# An antibody Fv against a LytR/AlgR response regulator

A glutamate stood out at this site, a negative charge on a strand near the hydrophobic side chains of isoleucine and leucine. It belonged to the target, a LytR/AlgR family response regulator transcription factor from Shouchella.

Target sequence: MKIHVSKNRLFVIKRNQMVVISLNELLYIERIGSRSLIQTCTRMVEVNLSLKQISETLPNNFVRSHKSFIINKERIIEINTLNTNTVECVFEGDKSALLTKNNVDILFS

Starting Fv: VH: EVQLVESGGGLVQPGGSLRLSCAASGFTISSYSMHWVRQAPGKGLEWVASINPKYGSTYYADSVKGRFTISADTSKNTAYLQMNSLRAEDTAVYYCARLFTADDYYSYESYWGQGTLVTVSS VL: DIQMTQSPSSLSASVGDRVTITCRASQSIMKYLAWYQQKPGKAPKLLIYSTGLLASGVPSRFSGSRSGTDFTLTISSLQPEDFATYYCQQTLSYPLTFGEGTKVEIK

Here is the predicted structure of the unmutated complex.
């Protein structure tokens, strides 16, 4: 499985299909086990690449917010405290990702 | 194949001590948080303690804090629960487990041992 | 601490019935909710993690959903092997609290 970014689109190349994702619609990417789950406004696309590998292809508005998340900081709606070390980044459609409090400054760069 | 095997349970009087062991195979415990969960006879599941092996961080339920100590020996691939000042309400089957949590994202499955019975009775 | 309120405590159902079990968190846990099945004398078995992701080997008749802090486990068509006790657990933060359990019995 391979990914490419061109002209604000992420191309996910699978065995028998190519999934095309607008980077504007991409909310966050979550790592669970050996899988990375790309979450958009309307769908979730699974890839078998690490967050590091995916991050190397993405523009600067996509930031590593947590060991398990890459977020599109341009799509954050609100940020809520969860506990002493983490906050919730809220996206449209009742979707959320984690942000380590030590990393809050990356939202402002 | 992932396997967890608990041992060290038994009958003990109130105020006594026991040490439970959880021998792991099929994975390296230094890479995953390890948990103890107990179940009193006829009751539900209660989380007891956890250890994060990367940082050595430990966490305890309020009901056992100060009396129980979780530890890990990575050279033996084994987690331990030292239980001191045991009370009747500590009577339960004790499970060791590897669980998916927000901080342990590479643990996308859970694995449980078969449990070891601890009975605290006069 | 996050309290997990599970309901009902027990239910009776027939093979083929649609079964719904609920779990309410006392505060936001995002999607970090797991469901376990436990049969007498056995360790718990993971059914669902992260609200709706099926664990390996779990039949598709099991599903999970969320509305805010309310979580639902659904068995679309109950099978003989599904008579068991079910627990939810929040997996966001310590202490990793469980619901009180729901016993599903033959009607």
């Amino acid at each position: 499985m391979k990914i490419h970014v061109s002209k604000n689109r992420l191309f996910v190349i699978k065995r028998n299909q190519m999934v095309v994702i607008s980077l504007n619609e991409l909310l966050y990417i979550e790592r669970i086990g050996s899988r990375s789950l790309i979450q958009t406004c309307t769908r979730m696309v699974e890839v078998n690449l690490s967050l590091k590998q995916i991050s190397e292809t993405l523009p600067n508005n996509f930031v590593r917010s947590h060991k398990s998340f890459i977020i599109n900081k341009e799509r954050i709606i609100e940020i809520n405290t969860l506990n002493t070390n983490t906050v919730e980044c809220v996206f449209e459609g009742d979707k959320s990702a984690l942000l380590t409090k030590n990393n809050v400054d990356i939202l402002f760069s | 194949e992932v396997q967890l095997v608990e041992s060290g349970g038994g009958l003990v009087q109130p105020g006594g001590s026991l040490r439970l062991s959880c021998a792991a195979s099929g994975f390296t415990i230094s890479s995953y948080s390890m948990h103890w969960v107990r179940q009193a006879p006829g009751k539900g599941l209660e989380w007891v303690a956890s250890i994060n092996p990367k940082y050595g961080s430990t966490y305890y339920a309020d009901s056992v804090k100060g009396r129980f100590t979780i530890s890990a020996d990575t050279s033996k691939n084994t987690a331990y629960l030292q239980m001191n000042s045991l009370r009747a309400e500590d009577t339960a089957v004790y499970y060791c487990a590897r669980l998916f949590t927000a901080d342990d994202y590479y643990s996308y499955e859970s694995y449980w041992g078969q449990g070891t019975l601890v009975t605290v009775s006069s | 601490d996050i309290q997990m309120t599970q309901s009902p405590s027990s239910l009776s159902a027939s093979v083929g019935d649609r079964v719904t079990i609920t779990c309410r968190a006392s505060q936001s846990i995002m999607k970090y909710l797991a469901w376990y099945q436990q049969k007498p004398g056995k360790a718990p078995k993971l059914l669902i993690y992260s609200t709706g992701l099926l664990a390996s080997g779990v039949p598709s008749r099991f599903s999970g959903s969320r509305s805010g802090t309310d979580f639902t486990l659904t068995i679309s068509s109950l099978q003989p092997e599904d008579f068991a006790t079910y627990y939810c657990q929040q997996t966001l933060s310590y202490p990793l609290t469980f619901g009180e359990g729901t016993k599903v019995e033959i009607k």

The structures were computed, and each change in binding reflects how a prediction model judged the interface; nothing was measured. HC and LC mark the binder's heavy and light chains, numbered sequentially rather than by an antibody scheme.

At the start, LC Lys31 and LC Tyr32 met that glutamate, target Glu30, while LC Met30 lay across target Leu82, Glu88 and Ser96 to Leu98. HC Phe100 rested on target Ile32, and HC Tyr105 made a backbone-to-backbone hydrogen bond with target Gly33.

## CDR-L1 and the surface around target Glu30

The first mutant, LC Lys31His, was predicted to bind far more strongly than the starting design and became the best design so far. The lysine's salt bridge to target Glu30 gave way to a hydrogen bond, with the histidine also lying against the glutamate. LC Gly68 gained a backbone hydrogen bond to target Asp94, while HC Tyr108 and LC Tyr49 came off target Ile32. I inferred that a compact polar ring fitted here better than a flexible charged chain.

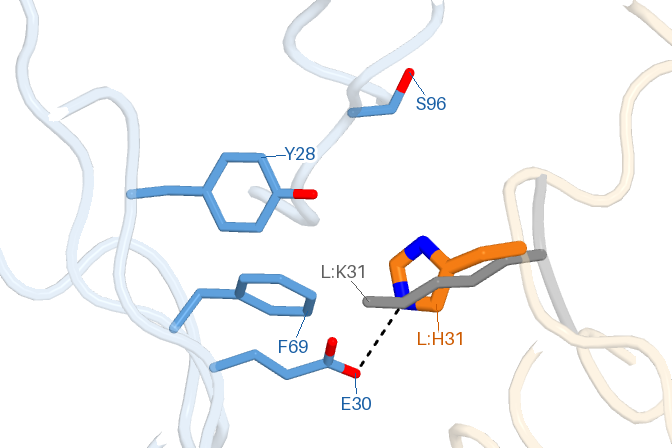
LC Lys31His is shown with the old side chain gray, the new one orange, and target Tyr28, Glu30, Phe69 and Ser96 blue. Throughout, dashed lines are the polar contacts of just the one model drawn; a bond that most other predictions lack is treated as absent in the text.

Adding HC Tyr105Phe and LC Tyr32Ser was expected to make binding far weaker, and both were dropped. HC Tyr105 had lain against target Arg31, Lys67 and Ser68 and hydrogen-bonded to the backbone of that lysine. LC Tyr32 had joined a hydrogen bond to target Glu30 with contact on target Leu98. The mutant could not be placed reliably, so I could neither read its contacts nor divide the blame.

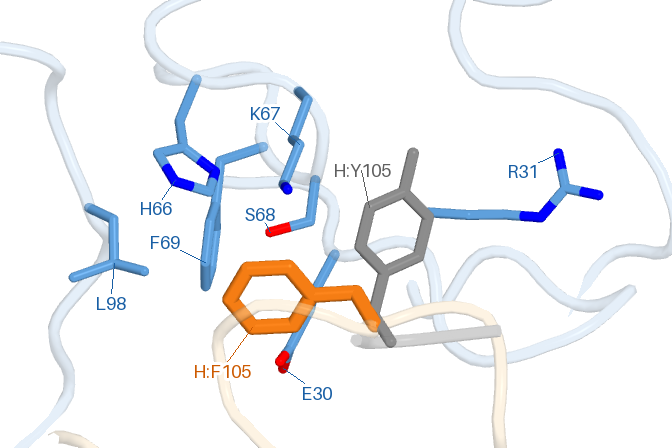
HC Tyr105Phe is laid onto the earlier design's pose, with target residues including Arg31, Lys67 and Ser68.

Computed affinity after LC Met30Val with LC Tyr32Phe stood below that of the best design so far. The valine touched target Leu82, Glu88 and Ser96 but lacked the methionine's reach to target Ala97 and Leu98. The phenylalanine stayed on target Leu98 but had no hydroxyl for target Glu30. HC Tyr105 picked up a hydrogen bond to that glutamate and left target Lys67. Either mutation could have caused the loss, and neither was kept.

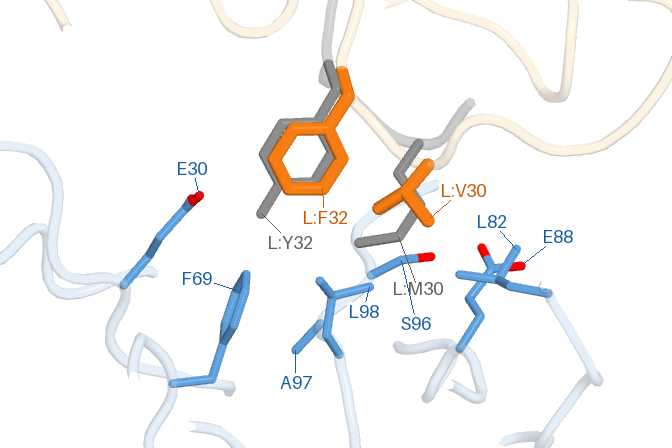
LC Met30Val and LC Tyr32Phe are shown with target residues including Glu30, Leu82, Glu88 and Leu98.

## The target Ile32 region and the heavy-chain loops

My read of the prediction for LC Leu53Met with LC Leu92Ile was a probable loss in affinity, and the pair went no further. LC Leu53 had grazed target Ile32, Leu37 and Met44, whereas the methionine settled against the last of these. Both side chains at LC position 92 contacted target Leu82. These contacts did not explain the decline.

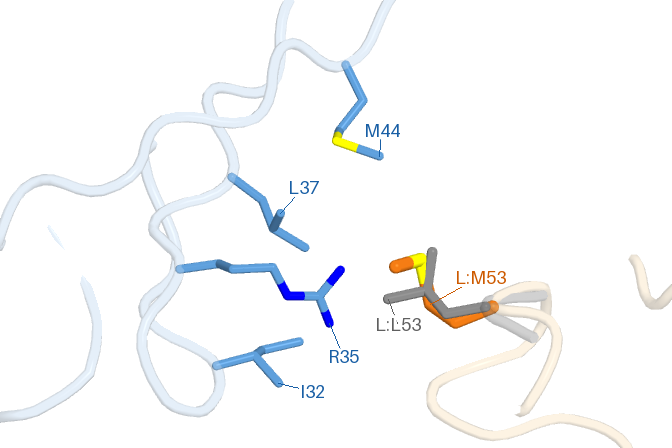
LC Leu53Met is shown with target Ile32, Arg35, Leu37 and Met44.

The HC Tyr108Asp mutant was predicted to bind more strongly than the best design so far, and the mutation was carried forward. The tyrosine had rested on target Gly33; the aspartate only skimmed target Ile32, Gly33 and Arg35. A negative charge near the arginine may have helped, as may the reduced bulk, but no salt bridge appeared.

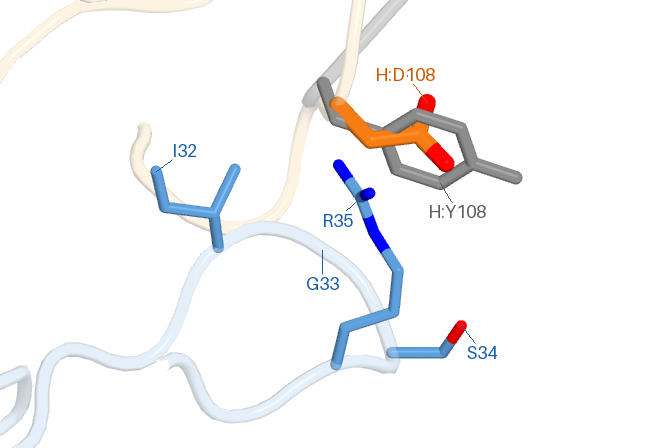
HC Tyr108Asp is shown with target Ile32, Gly33, Ser34 and Arg35.

Adding HC Thr28Ser made essentially no difference to modelled binding, and the threonine stayed. Neither side chain at this CDR-H1 position held a lasting contact with the target, so the missing methyl group presumably mattered little.

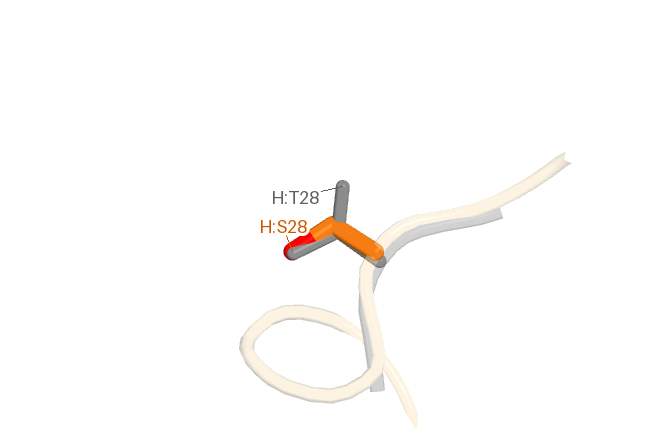
HC Thr28Ser is shown with no target residue close enough to draw.

Predicted affinity after HC Ala102Leu fell below that of the best design so far, so the alanine remained. The leucine reached target Leu98, where the alanine had made no consistent contact. However, HC Tyr105 lost its packing with target Arg31, LC His31 with target Phe69, and LC Arg66 with target Asp94. The extra bulk seemed to unsettle the surrounding fit.

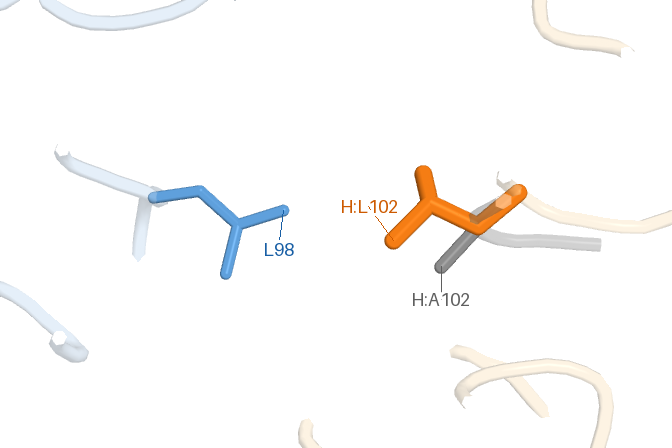
HC Ala102Leu is shown with target Leu98.

I read the prediction for LC Leu53Val as a large loss in affinity, and it was discarded. The leucine's glancing contacts with target Ile32, Leu37 and Met44 disappeared. The shorter, beta-branched valine probably could not reach this hydrophobic patch, although the penalty was surprising for such light contacts.

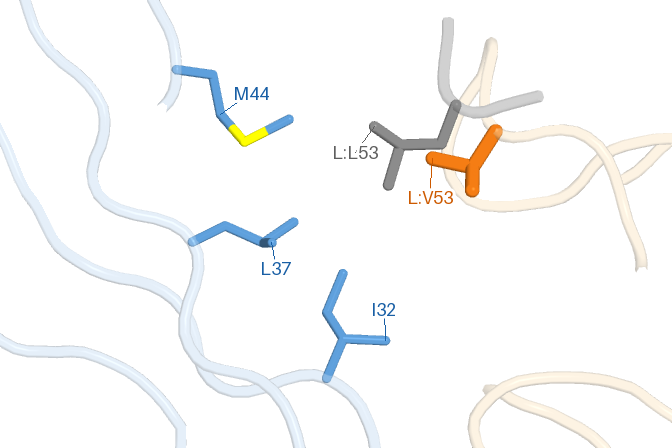
LC Leu53Val is shown with target Ile32, Leu37 and Met44.

The LC Tyr49Leu mutant was expected to bind on par with the best design so far and was not adopted. This framework position exchanged a hydrogen bond to target Arg35 for a faint contact with target Ile32. Elsewhere HC Asp103 gained a salt bridge to target Lys67, and LC Arg66 lost its packing with target Asp94. The gains and losses may have cancelled.

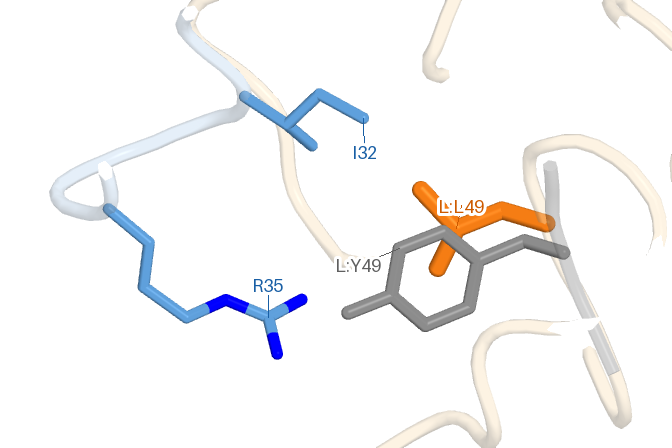
LC Tyr49Leu is shown with target Ile32 and Arg35.

Adding HC Ser107Glu and LC Tyr49Trp made predicted binding far weaker, and neither was retained. The glutamate, like the serine, only brushed the target. The tryptophan lay on target Gly33, without the tyrosine's bond to target Arg35. The binder shifted: LC Leu53 moved onto target Ile32, HC Phe100 left it, and HC Tyr105 lost both target Arg31 and its backbone bond to target Gly33. Either larger side chain might have displaced CDR-H3.

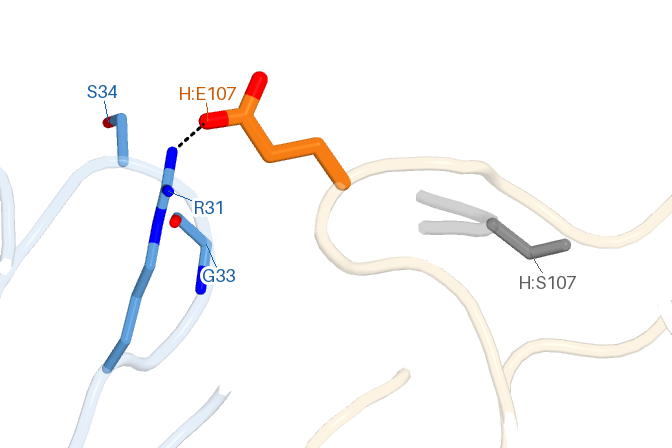
HC Ser107Glu is shown with target Arg31, Gly33 and Ser34, with the old binder laid onto the new pose.

## The target Leu98 patch and the rim

Computed affinity after LC Tyr32Asn stood far below that of the best design so far, and the tyrosine stayed. Its ring had covered target Leu98, and the mutant yielded no trustworthy placement. Both mutants lacking a ring here had behaved that way, while the one with phenylalanine still docked, suggesting that the ring helped seat the binder.

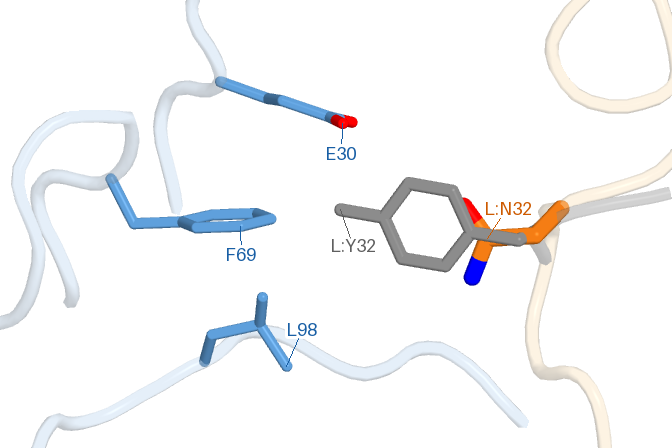
LC Tyr32Asn is shown with target Glu30, Phe69 and Leu98.

My read of the prediction for HC Tyr55Lys with LC Ser93Asp was a probable gain in affinity, and both were carried forward. The serine had made no lasting contact, but the aspartate lay against target Asn83 and hydrogen-bonded to it, a natural pairing for a carboxylate. HC position 55 only grazed target Lys67 before and after. The aspartate looked the likelier contributor, though no mutant isolated it.

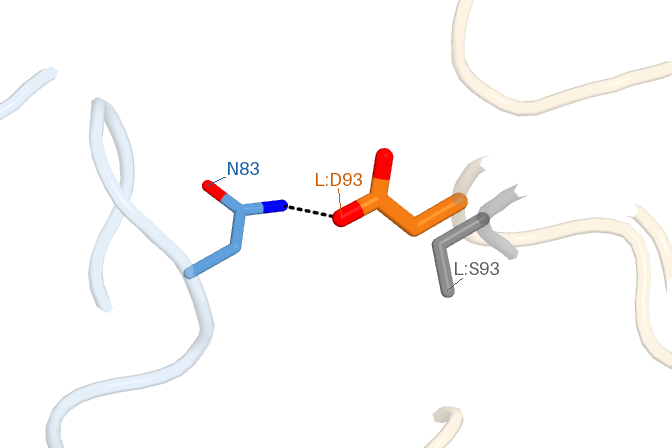
LC Ser93Asp is shown with target Asn83.

The mutant combining HC Asp108Tyr and LC His31Lys, both returns to starting residues, was predicted to bind far more weakly than the best design so far and was set aside. The lysine recovered its salt bridge to target Glu30 but lacked the histidine's close fit against target Glu30 and Phe69. The tyrosine contacted target Ile32 and Gly33, where the aspartate had by then settled on the isoleucine alone. The result agreed with the earlier single mutations.

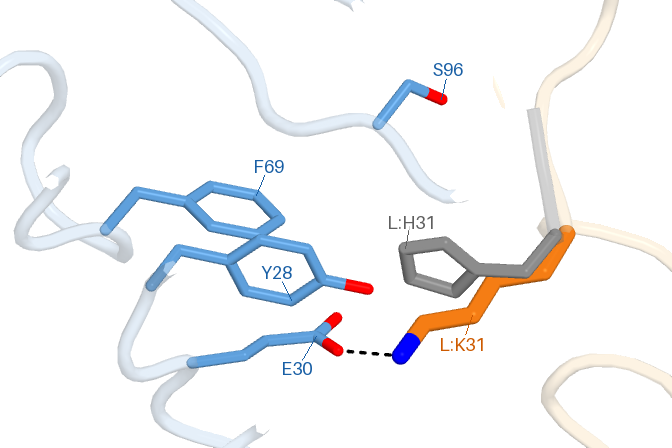
LC His31Lys is shown with target Tyr28, Glu30, Phe69 and Ser96.

Adding HC Ala102Leu to this newer background was expected to make binding far weaker, and it was again dropped. The leucine pressed on target Leu98, which the alanine had only skimmed, while HC Tyr105 lost target Ser68. Both attempts disturbed that tyrosine, which suggested crowding.

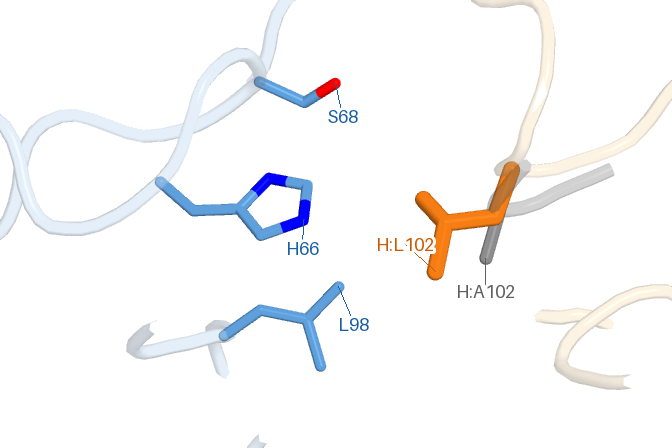
HC Ala102Leu is shown with target His66, Ser68 and Leu98.

Modelled affinity after HC Asp103Glu stood about level with that of the best design so far, and the aspartate was kept. The charge was unchanged, and neither side chain engaged the target consistently.

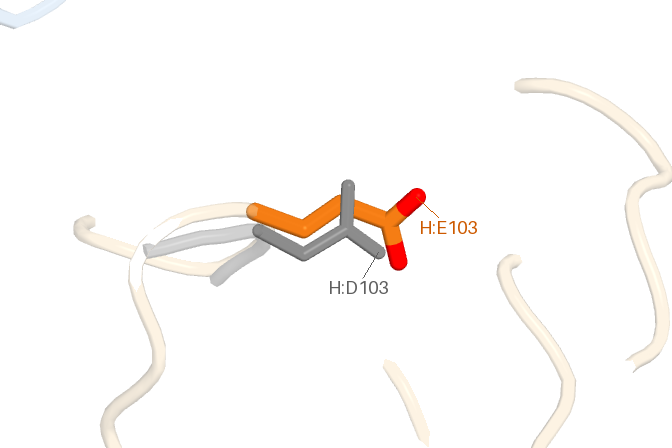
HC Asp103Glu is shown with no target residue near enough to draw.

## The whole interface

The best design overall carried LC Lys31His, LC Ser93Asp, HC Tyr55Lys and HC Tyr108Asp. It was predicted to bind far better than the start, with a confidently modelled interface.

Final Fv: VH: EVQLVESGGGLVQPGGSLRLSCAASGFTISSYSMHWVRQAPGKGLEWVASINPKKGSTYYADSVKGRFTISADTSKNTAYLQMNSLRAEDTAVYYCARLFTADDYYSDESYWGQGTLVTVSS VL: DIQMTQSPSSLSASVGDRVTITCRASQSIMHYLAWYQQKPGKAPKLLIYSTGLLASGVPSRFSGSRSGTDFTLTISSLQPEDFATYYCQQTLDYPLTFGEGTKVEIK

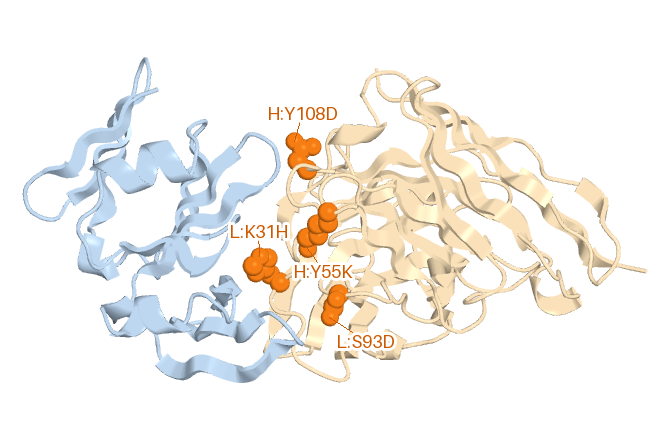
The final complex is shown with the target pale blue, the binder pale orange, and side chains that differ from the start as orange spheres.

The predictions favored a CDR-L1 that combined packing with hydrogen bonds: LC His31 against target Glu30 and Phe69, LC Tyr32 spanning target Glu30 and Leu98, and probably the long hydrophobic LC Met30 over target Ser96 to Leu98. In CDR-H3, the favored pose held HC Phe100 on target Ile32 and the HC Tyr105 backbone against target Gly33, with a small acidic residue preferred to tyrosine at HC position 108. Leucine suited LC position 53, and a hydrogen-bond acceptor at LC position 93 appeared to suit target Asn83.

The predictions argued against lysine at LC position 31, small polar residues at LC position 32, valine at LC position 53 and extra bulk at HC position 102. They did not reward a new contact that cost HC Tyr105 its established packing.